Scientist: How does an antibody grip a surface that mixes oily side chains with charges, many of them negative? That is the problem posed by this site on a DinI family protein from Pasteurellaceae.

The target: MMQQSIDLALLKPQSIKEPQFLKAIAIVEEKLKQEYPNAIVRVRQSPSMSGLSVFGFGKNGRKEIEFFLENLFNDSYLFDEY

The starting antibody Fv: VH: QVQLQQSDAELVKPGASVKISCKASGYDITESRIHWVKQKPEQGLEWIGYINPENGFTKYNEKFKGKATLTADKSSSTAYMQLNSLTSEDSAVYFCKMTDPGYWGQGTTLTVSS VL: DIVMTQSQKFMSTSLGNRVSVTCKASQNVDFLLAWFQQKPGQSPKTLIYSAEDRNSGVPDRFTGSGSGTDFTLTINNVQSEDLAEYFCQQQDRAPFTFGGGTKLEIK

The two are predicted to dock like this:
């Protein structure tokens, strides 16, 4: 069985300060690890563009992870400006 | 100076509807979600929902689905909450707030009286 | 829904004392917890966000601590203007629920 992995690169919005953004992406990584405990999860800042790489979850796995992330962002204060 | 200015107090009869406004000044309303909060005397605060003024996306507390409708007008930097089918249980002070800490509206008192 | 419990509804203290207001979440909310102050007849003001970060203009005698499920707002050197009700709110996942509040009285 292939090892499951999630690699999420996030571009920092101009409206959020970098220390706050780094705290937010650490929470995203923690929440992904909680939801997908058998996956290797990495969430990192990207200097150029956002991107999601998903491996080992099967045909619909990417869409399910995208839906989880969309709900996470809509249901929390993670990337709100301070 | 960022300021959220809410519309004046309302006295209405049961069954009516009301639309409370929340106008932002000194800030681009599209850079923050606008939340609405209910406060009754002797009771705590309840989160009603938010609107993202940039794209119109809304999220509601299930308790308030069907009761409250959130809208926003980017051009006037104003968010709105409409409350329908009013009863005495809707009598409260209603606040708008930005997700950015430190900015709450002054509150709008709604009294529903027969 | 995540239930936020402030077990102390009322607290009374004297000027200059240290008081602690507690807030307990029914589920892990990480550090996505805010504290608000509401003085009589006024709208709430944000004191603390992200569990321990003071909002602009908030005196450093207000400190927040905790993570996960157990959170504390500590007020050092209590002043007469601290007469207010204090609420916590979890901001981790909607619905963003508030604690029931703690009213602080100054003798």
């Amino acid at each position: 069985m292939m090892q499951q992995s999630i690699d999420l690169a996030l571009l920092k919005p101009q409206s959020i300060k970098e220390p706050q953004f780094l705290k937010a992406i650490a929470i995203v990584e923690e929440k992904l690890k909680q939801e997908y405990p058998n996956a290797i999860v990495r969430v990192r800042q990207s200097p150029s563009m956002s991107g999601l790489s998903v491996f080992g979850f099967g045909k619909n796995g990417r869409k399910e992870i995208e839906f989880f992330l969309e709900n996470l962002f809509n249901d929390s204060y993670l990337f709100d400006e301070y | 100076q960022v300021q959220l200015q809410q519309s004046d107090a309302e006295l209405v009869k049961p069954g009516a509807s009301v639309k409370i406004s929340c106008k932002a000044s000194g800030y681009d309303i599209t850079e923050s979600r606008i939340h609405w909060v209910k406060q009754k005397p002797e009771q705590g605060l309840e989160w009603i929902g938010y609107i993202n003024p940039e794209n119109g996306f809304t999220k509601y507390n299930e308790k308030f689905k069907g009761k409250a409708t959130l809208t926003a007008d980017k051009s006037s930097s104003t968010a709105y909450m409409q409350l329908n089918s009013l009863t005495s249980e809707d009598s409260a002070v209603y606040f708008c707030k930005m997700t950015d800490p430190g900015y709450w509206g002054q509150g709008t008192t709604l009294t529903v009286s027969s | 829904d995540i239930v936020m419990t402030q077990s102390q509804k009322f607290m009374s203290t004297s000027l200059g004392n240290r008081v602690s207001v507690t807030c307990k979440a029914s589920q892990n909310v990480d550090f996505l917890l805010a504290w608000f102050q509401q003085k009589p007849g006024q709208s709430p003001k944000t004191l603390i966000y992200s569990a321990e970060d003071r909002n602009s203009g908030v005196p450093d005698r207000f400190t927040g601590s905790g993570s996960g499920t157990d959170f504390t707002l500590t007020i050092n050197n209590v002043q007469s203007e601290d007469l207010a009700e204090y609420f916590c709110q979890q901001q981790d996942r909607a619905p963003f629920t508030f604690g029931g509040g703690t009213k602080l009285e100054i003798k």

Colleague: All structures and outcomes here are computed, not measured. Numbering runs sequentially along each chain. Antibody residues are labelled heavy or light, and the rest are the target's. Each step is compared with the running best, initially the starting design.

Scientist: Light Gln91 rests against target Tyr77, and their backbones share a hydrogen bond. Is light Gln91→Asp affinity-enhancing, affinity-reducing or neutral?

Colleague: Affinity-reducing, by prediction. No reliable pose emerges, so the new contacts are unknown. A carboxylate may be costly to bury beside that ring.

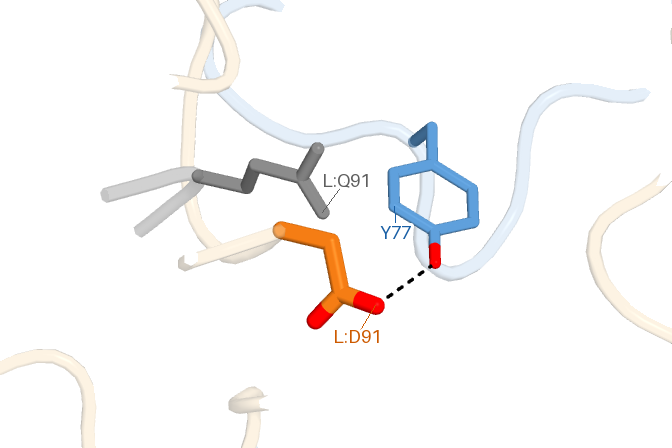
Light Gln91→Asp beside target Tyr77, with the old side chain gray, the new one orange and the target blue. These views use one predicted model apiece and draw its polar contacts as dashes; the discussion ignores those that don't recur across predictions.

Scientist: Heavy Asn52 has no consistent contact, and heavy Asp100 presses against the similarly charged Glu81. Is binding lost with heavy Asn52→Arg and Asp100→Ala?

Colleague: No, a gain is predicted, making this the running best. Heavy Arg52 hydrogen-bonds to Asn74, heavy Ala100 still touches Glu81, and light Arg93 gains a backbone bond with Asp75. Relieving repulsion and adding a bond could both help.

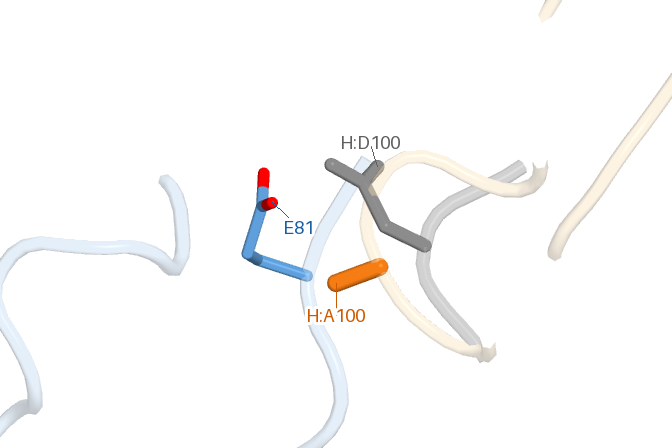
Heavy Asp100→Ala near target Glu81, with the old binder laid onto the new pose.

Scientist: Heavy Lys97 grazes Tyr77, heavy Ala100 touches Glu81, and light Tyr49 lies against Tyr82. Do heavy Lys97→Arg, heavy Ala100→Leu and light Tyr49→His make a stronger or weaker binder?

Colleague: Neither; predicted binding is comparable, so the running best stays. Heavy Arg97 forms a salt bridge with Glu81, heavy Leu100 reaches Ser15, Ile16 and Tyr82, and light His49 meets Gln20 and Glu81. Light-chain contacts lost at Ile27 and Tyr77 may offset these.

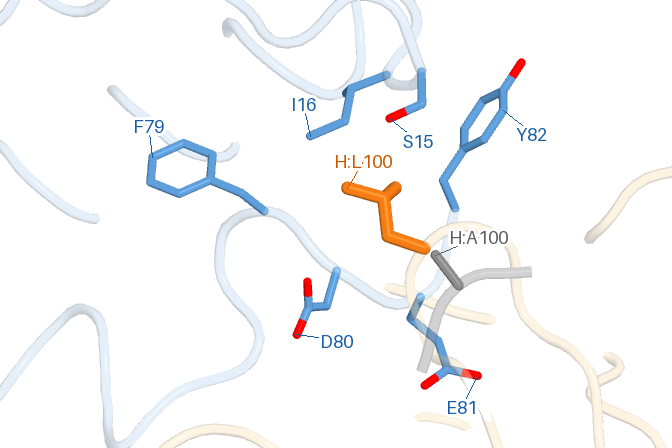
Heavy Ala100→Leu with target Ser15, Ile16, Glu81 and Tyr82.

Scientist: Light Asp30 now sits against Ile27. Should light Asp30→Tyr be considered a gain-of-binding mutation?

Colleague: Yes, the predicted gain is large, and it carries forward. The tyrosine covers Ile27, Glu30 and Lys31 and hydrogen-bonds to Gln34. An uncharged residue probably suits this helix better than an acid beside oily Ile27 and negative Glu30.

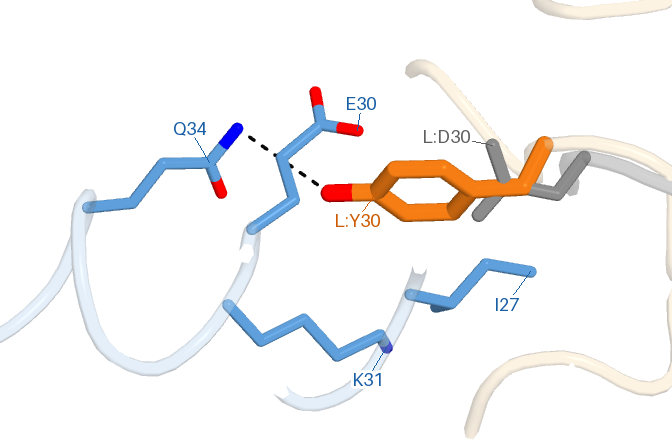
Light Asp30→Tyr with target Ile27, Glu30, Lys31 and Gln34.

Scientist: Heavy Lys59 forms a salt bridge with Asp75, while light Leu32 nestles against Tyr77 and Leu78. With heavy Lys59→Asp and light Leu32→Ile, is there gain, loss or no real change?

Colleague: A predicted loss. Light Ile32 keeps both contacts, but heavy Asp59 faces Asp75, which loses its backbone bonds to light Arg93 and Ala94. Charge repulsion is the likelier cause, though neither mutation is isolated.

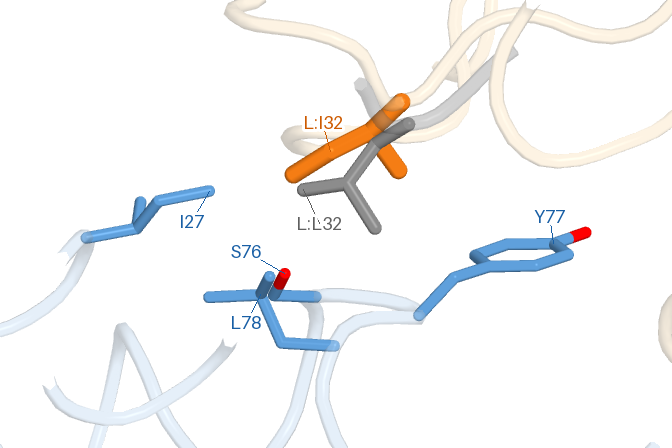
Light Leu32→Ile with target Ile27, Tyr77 and Leu78.

Scientist: Light Tyr30 spans the helix from Ile27 to Gln34, light Phe31 covers Lys23 and Ile27, and light Asp92 pairs with Lys31. Is binding preserved with light Tyr30→His, Phe31→Arg and Asp92→Gln?

Colleague: No, the predicted drop is large. Light His30 touches Ile27 and bonds to Glu30, light Arg31 brings positive charge near Lys23, and light Gln92 only hydrogen-bonds to Lys31. Lost packing, repulsion and the missing salt bridge plausibly add up.

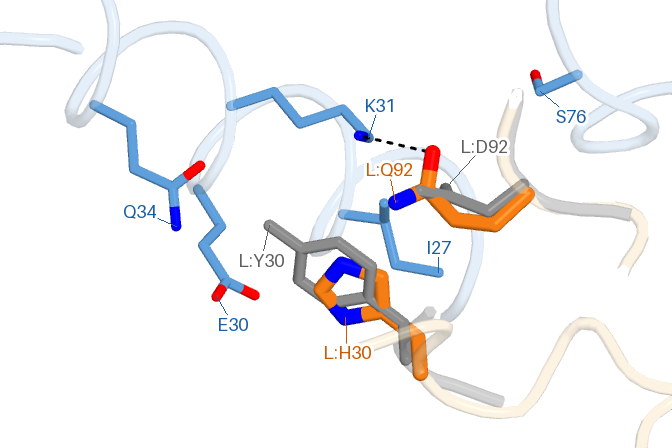
Light Tyr30→His and Asp92→Gln with target Ile27, Glu30, Lys31 and Gln34.

Scientist: Heavy Arg33 bonds to the backbone of Asn74 and Ser76 and pairs with Asp80. How would you classify heavy Arg33→Asn?

Colleague: As affinity-reducing in the prediction. Asparagine only brushes Asp80. It apparently lacks the reach and positive charge to hold the backbone and the acid together.

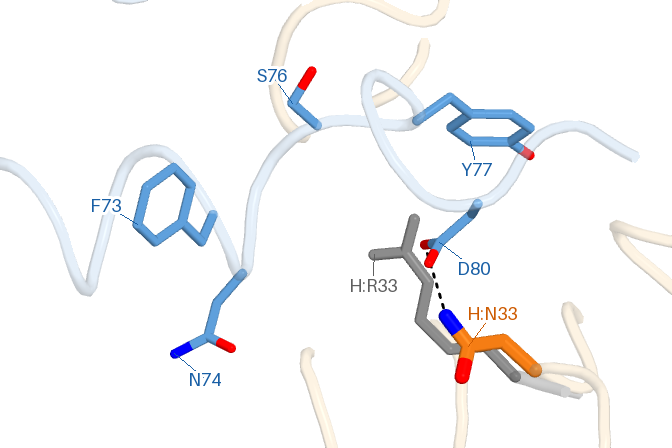
Heavy Arg33→Asn with target Asn74, Ser76 and Asp80.

Scientist: Heavy Tyr50 bonds to the Asn74 backbone, light Tyr49 touches Tyr82, and light Asp53 skims Lys23. Is binding lost with heavy Tyr50→Arg, light Tyr49→Thr and light Asp53→Ser?

Colleague: Yes, modelled binding declines. Heavy Arg50 keeps the bond and adds a salt bridge to Asp75, and both new light residues touch Tyr82. However, light Arg93 and Ala94 lose their backbone bonds with Asp75, which may outweigh the new pairing.

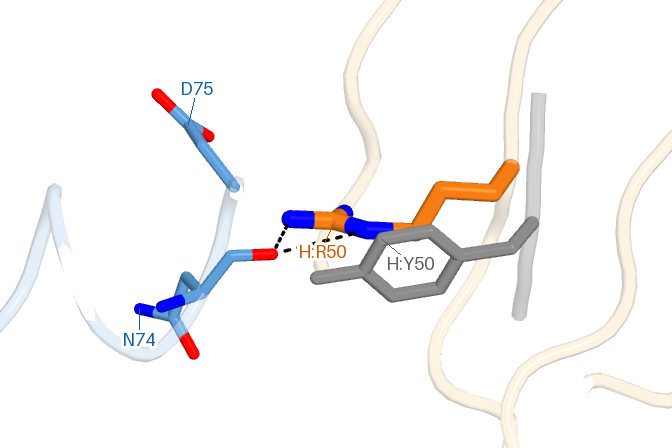
Heavy Tyr50→Arg with target Asn74 and Asp75.

Scientist: Heavy Gly102 scarcely reaches Tyr82, light Tyr49 rests on it, and light Tyr30 lines the helix, bonding to Gln34. Stronger or weaker with heavy Gly102→Phe, light Tyr30→Phe and light Tyr49→Thr?

Colleague: Weaker, as computed. Heavy Phe102 meets Tyr82, but light Thr49 loses steady contact, and light Phe30 keeps its packing without the Gln34 bond. Any of the three could be responsible.

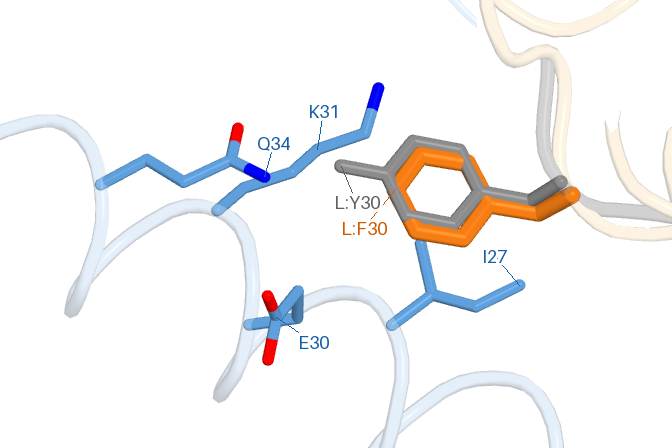
Light Tyr30→Phe with target Ile27, Glu30, Lys31 and Gln34.

Scientist: Heavy Ala100 touches Glu81, heavy Pro101 grazes Tyr82, and light Arg93 bonds to the Asp75 backbone while lying near positive Lys31. Do heavy Ala100→Pro, heavy Pro101→Gly and light Arg93→Gln gain binding?

Colleague: No, the prediction is neutral, and they aren't kept. All three new residues make only glancing contact, and heavy His35 loses a bond to Tyr77. Less repulsion at Lys31 may balance the losses.

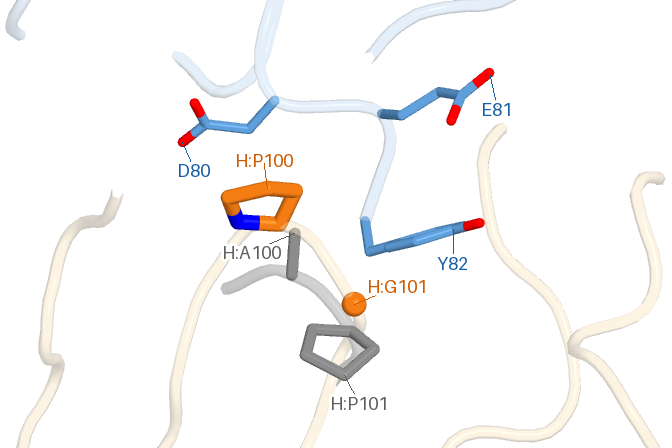
Heavy Ala100→Pro and Pro101→Gly with target Asp80, Glu81 and Tyr82.

Scientist: Heavy Arg33 holds Asn74, Ser76 and Asp80, light Phe31 covers Lys23 and Ile27, and light Asp53 skims Lys23. Take heavy Arg33→Ser, light Phe31→Val and light Asp53→Tyr: gain, loss or no real change?

Colleague: A loss is expected. Heavy Ser33 hydrogen-bonds to Ser76 and Asp80 but cannot form a salt bridge. Light Val31 has no lasting contact, and light Tyr53 still just skims Lys23. The two shortened side chains probably give up too much.

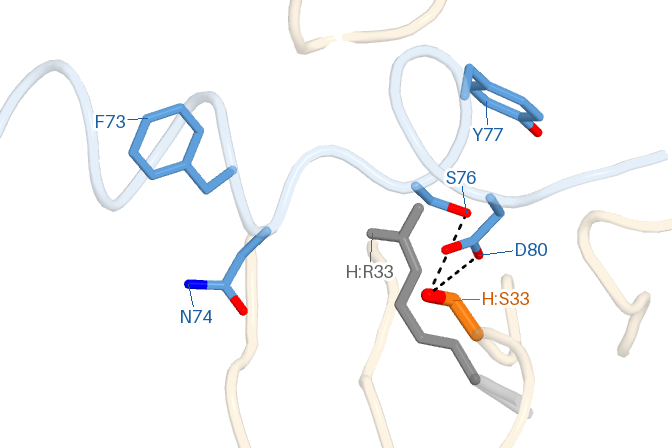
Heavy Arg33→Ser with target Asn74, Ser76 and Asp80.

Scientist: Heavy Ala100 sits against Glu81, and light Arg93 bonds to Asp75 near Lys31. Is binding preserved with heavy Ala100→Ser and light Arg93→Gln?

Colleague: Yes, essentially preserved in the prediction, so the running best stands. Heavy Ser100 adds a bond to the Glu81 backbone, while light Gln93 hardly reaches Asp75. Heavy position 100 seems tolerant of various uncharged residues.

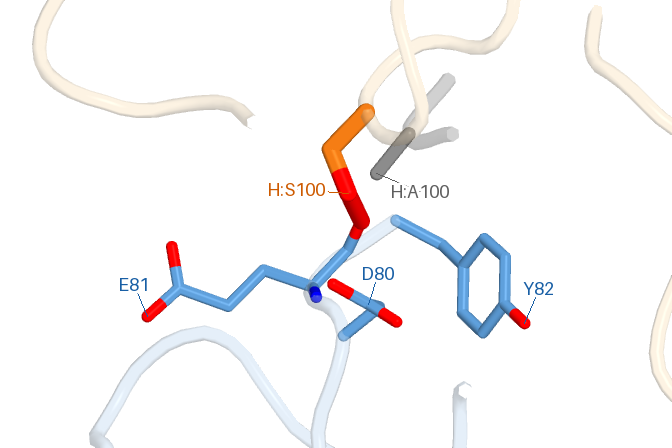
Heavy Ala100→Ser with target Asp80, Glu81 and Tyr82.

Scientist: Light Leu32 contacts Tyr77 and Leu78, and light Tyr49 contacts Tyr82. Are light Leu32→Val and Tyr49→Met together enhancing, reducing or neutral?

Colleague: They are predicted to reduce affinity. Light Met49 still meets Tyr82, but light Val32 keeps only Leu78. Valine may be too short for Tyr77, though losing the ring at light 49 could also matter.

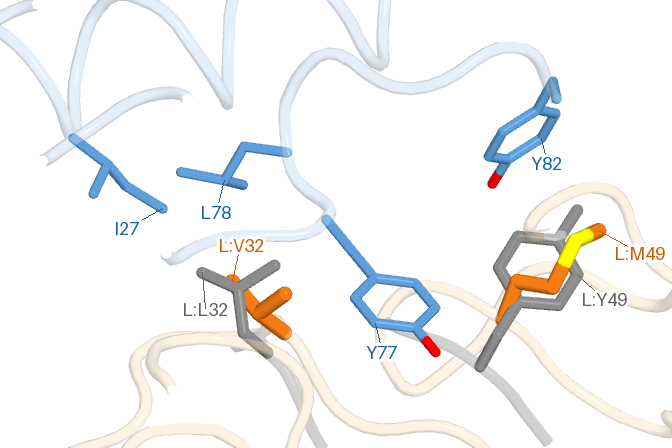
Light Leu32→Val and Tyr49→Met with target Tyr77, Leu78 and Tyr82.

Scientist: Heavy Phe57 lies on Asn74, and light Arg93 has its backbone bond with Asp75. Is binding lost with heavy Phe57→Asn and light Arg93→Gly?

Colleague: Yes, predicted binding falls. Heavy Asn57 has no steady partner, light Gly93 only brushes Asp75, and heavy Arg52 loses its Asn74 bond. Since earlier replacements of light Arg93 appear tolerated, I suspect the uncovering of Asn74, although glycine might loosen its own loop.

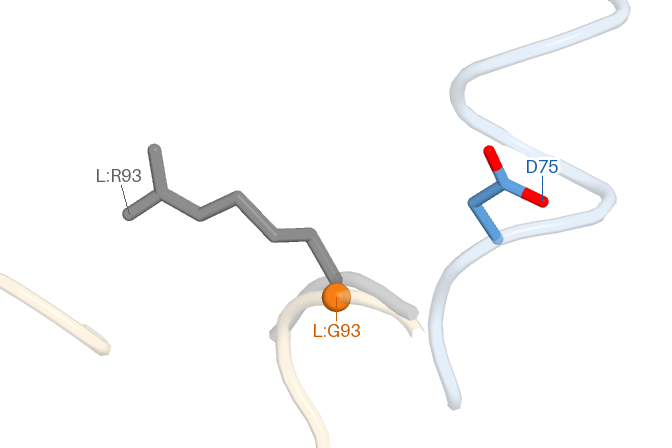
Light Arg93→Gly near target Asp75.

Scientist: Light Tyr30 contacts Ile27, Glu30, Lys31 and Gln34, while light Arg93 sits by Asp75 and Lys31. Would light Tyr30→Thr and Arg93→Leu bind more strongly or more weakly?

Colleague: Neither; the prediction is comparable, and the running best remains. Light Thr30 touches only Ile27, and light Leu93 grazes Asp75. Perhaps shedding the acid at light 30 matters more than having a ring, or relief near Lys31 compensates.

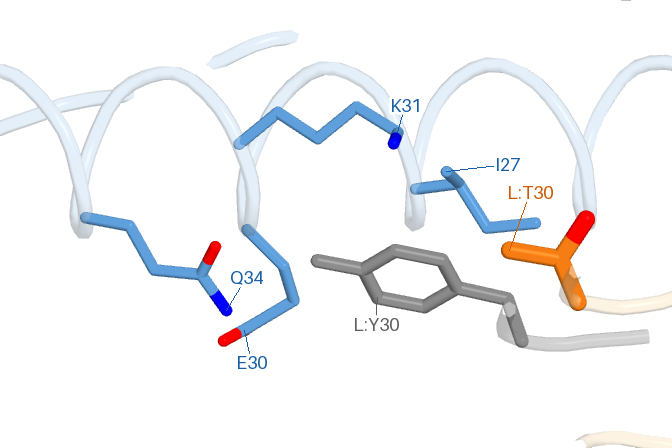
Light Tyr30→Thr with target Ile27, Glu30, Lys31 and Gln34.

Scientist: Heavy Phe57 covers Asn74, heavy Lys59 pairs with Asp75, and heavy Thr99 touches Tyr77 and Asp80. Do heavy Phe57→Ile, Lys59→His and Thr99→Ser make a gain-of-binding variant?

Colleague: Yes, they gain predicted binding and give the new running best. Heavy Ile57 keeps Asn74, heavy His59 leans on Asp75 and hydrogen-bonds to it, and heavy Ser99 keeps Tyr77. Heavy Arg33 and Tyr50 also gain bonds to Asp75, though some contacts elsewhere disappear. That network may explain the gain, but no single mutation can be credited.

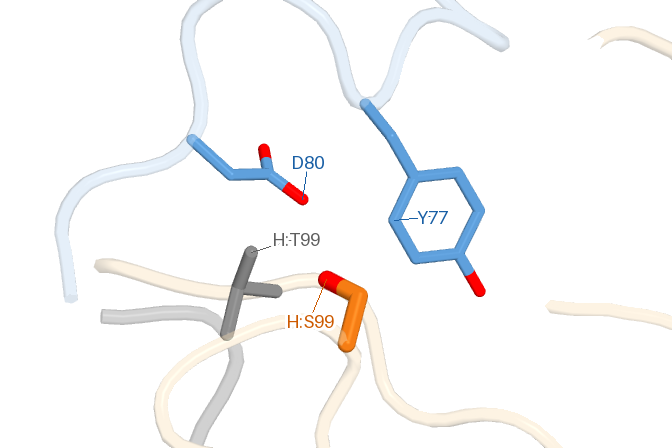
Heavy Thr99→Ser with target Tyr77 and Asp80.

Scientist: Heavy Tyr50 now bonds to Asn74 and Asp75, and heavy Arg52 to the backbone of Phe73 and Asn74. With heavy Tyr50→Arg and Arg52→Leu, gain, loss or no real change?

Colleague: A modelled loss. Heavy Arg50 pairs with Asp75 and heavy Leu52 touches Asn74, but their backbone bonds to the target vanish, as does heavy Arg33's bond to Asp75. A salt bridge seemingly cannot replace that network.

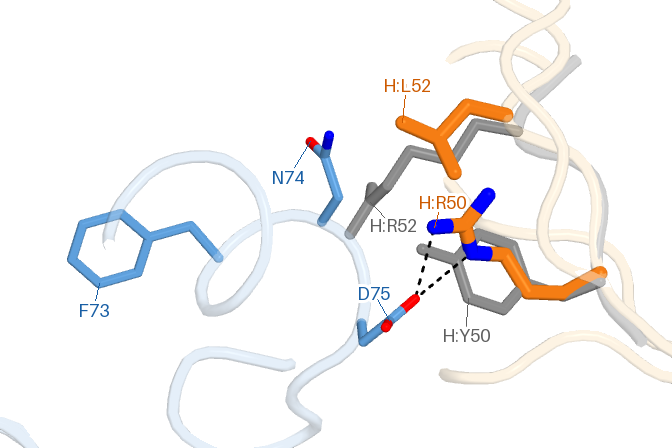
Heavy Tyr50→Arg and Arg52→Leu with target Phe73, Asn74 and Asp75.

Scientist: Light Phe96 rests against Asp75 and Tyr77. Is binding preserved with light Phe96→Val?

Colleague: No, it's predicted to weaken. Valine holds neither contact, and heavy Arg52 and Ile57 no longer pack against Asn74. Despite light-chain gains elsewhere, the smaller side chain probably leaves a gap.

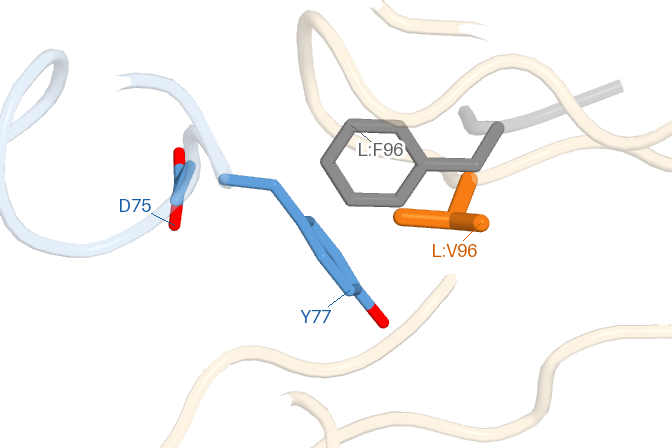
Light Phe96→Val with target Asp75 and Tyr77.

Scientist: Which design is best overall?

Colleague: The one combining heavy Asn52→Arg, Phe57→Ile, Lys59→His, Thr99→Ser and Asp100→Ala with light Asp30→Tyr. Its predicted binding is far better than the start's, with a confidently modelled interface.

Its sequence: VH: QVQLQQSDAELVKPGASVKISCKASGYDITESRIHWVKQKPEQGLEWIGYIRPENGITHYNEKFKGKATLTADKSSSTAYMQLNSLTSEDSAVYFCKMSAPGYWGQGTTLTVSS VL: DIVMTQSQKFMSTSLGNRVSVTCKASQNVYFLLAWFQQKPGQSPKTLIYSAEDRNSGVPDRFTGSGSGTDFTLTINNVQSEDLAEYFCQQQDRAPFTFGGGTKLEIK

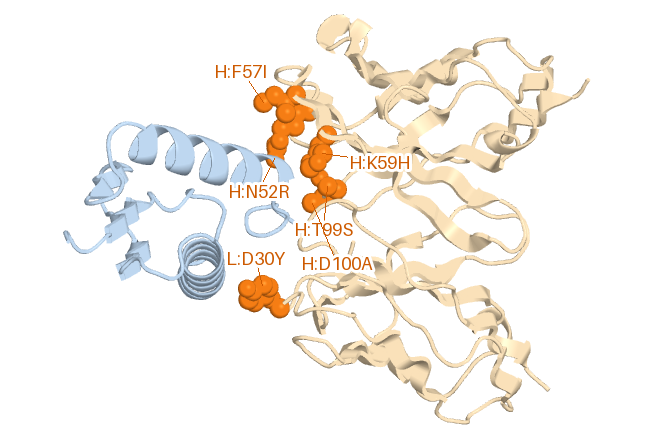
The whole final complex, with the target pale blue, the binder pale orange and side chains that differ from the start as orange spheres.

Scientist: So what does this target want from a binder?

Colleague: The predictions favor hydrogen-bond donors around target Phe73 to Asp80: arginines at heavy 33 and 52, tyrosine at heavy 50 and histidine at heavy 59, with a hydrophobic heavy 57 covering Asn74. Tyr77 is best enclosed by heavy His35 and light Leu32, Gln91 and Phe96, while light Tyr49 meets Tyr82. Along the helix, they favor an uncharged light 30 and phenylalanine at light 31 over Ile27, with light Asp92 opposite Lys31.

They disfavor acids at light 30 and 91, and probably at heavy 59 and 100, as well as positive charge facing Lys23. They also argue against shortening heavy Arg33 or light Phe96, or accepting a new salt bridge at the expense of existing backbone bonds.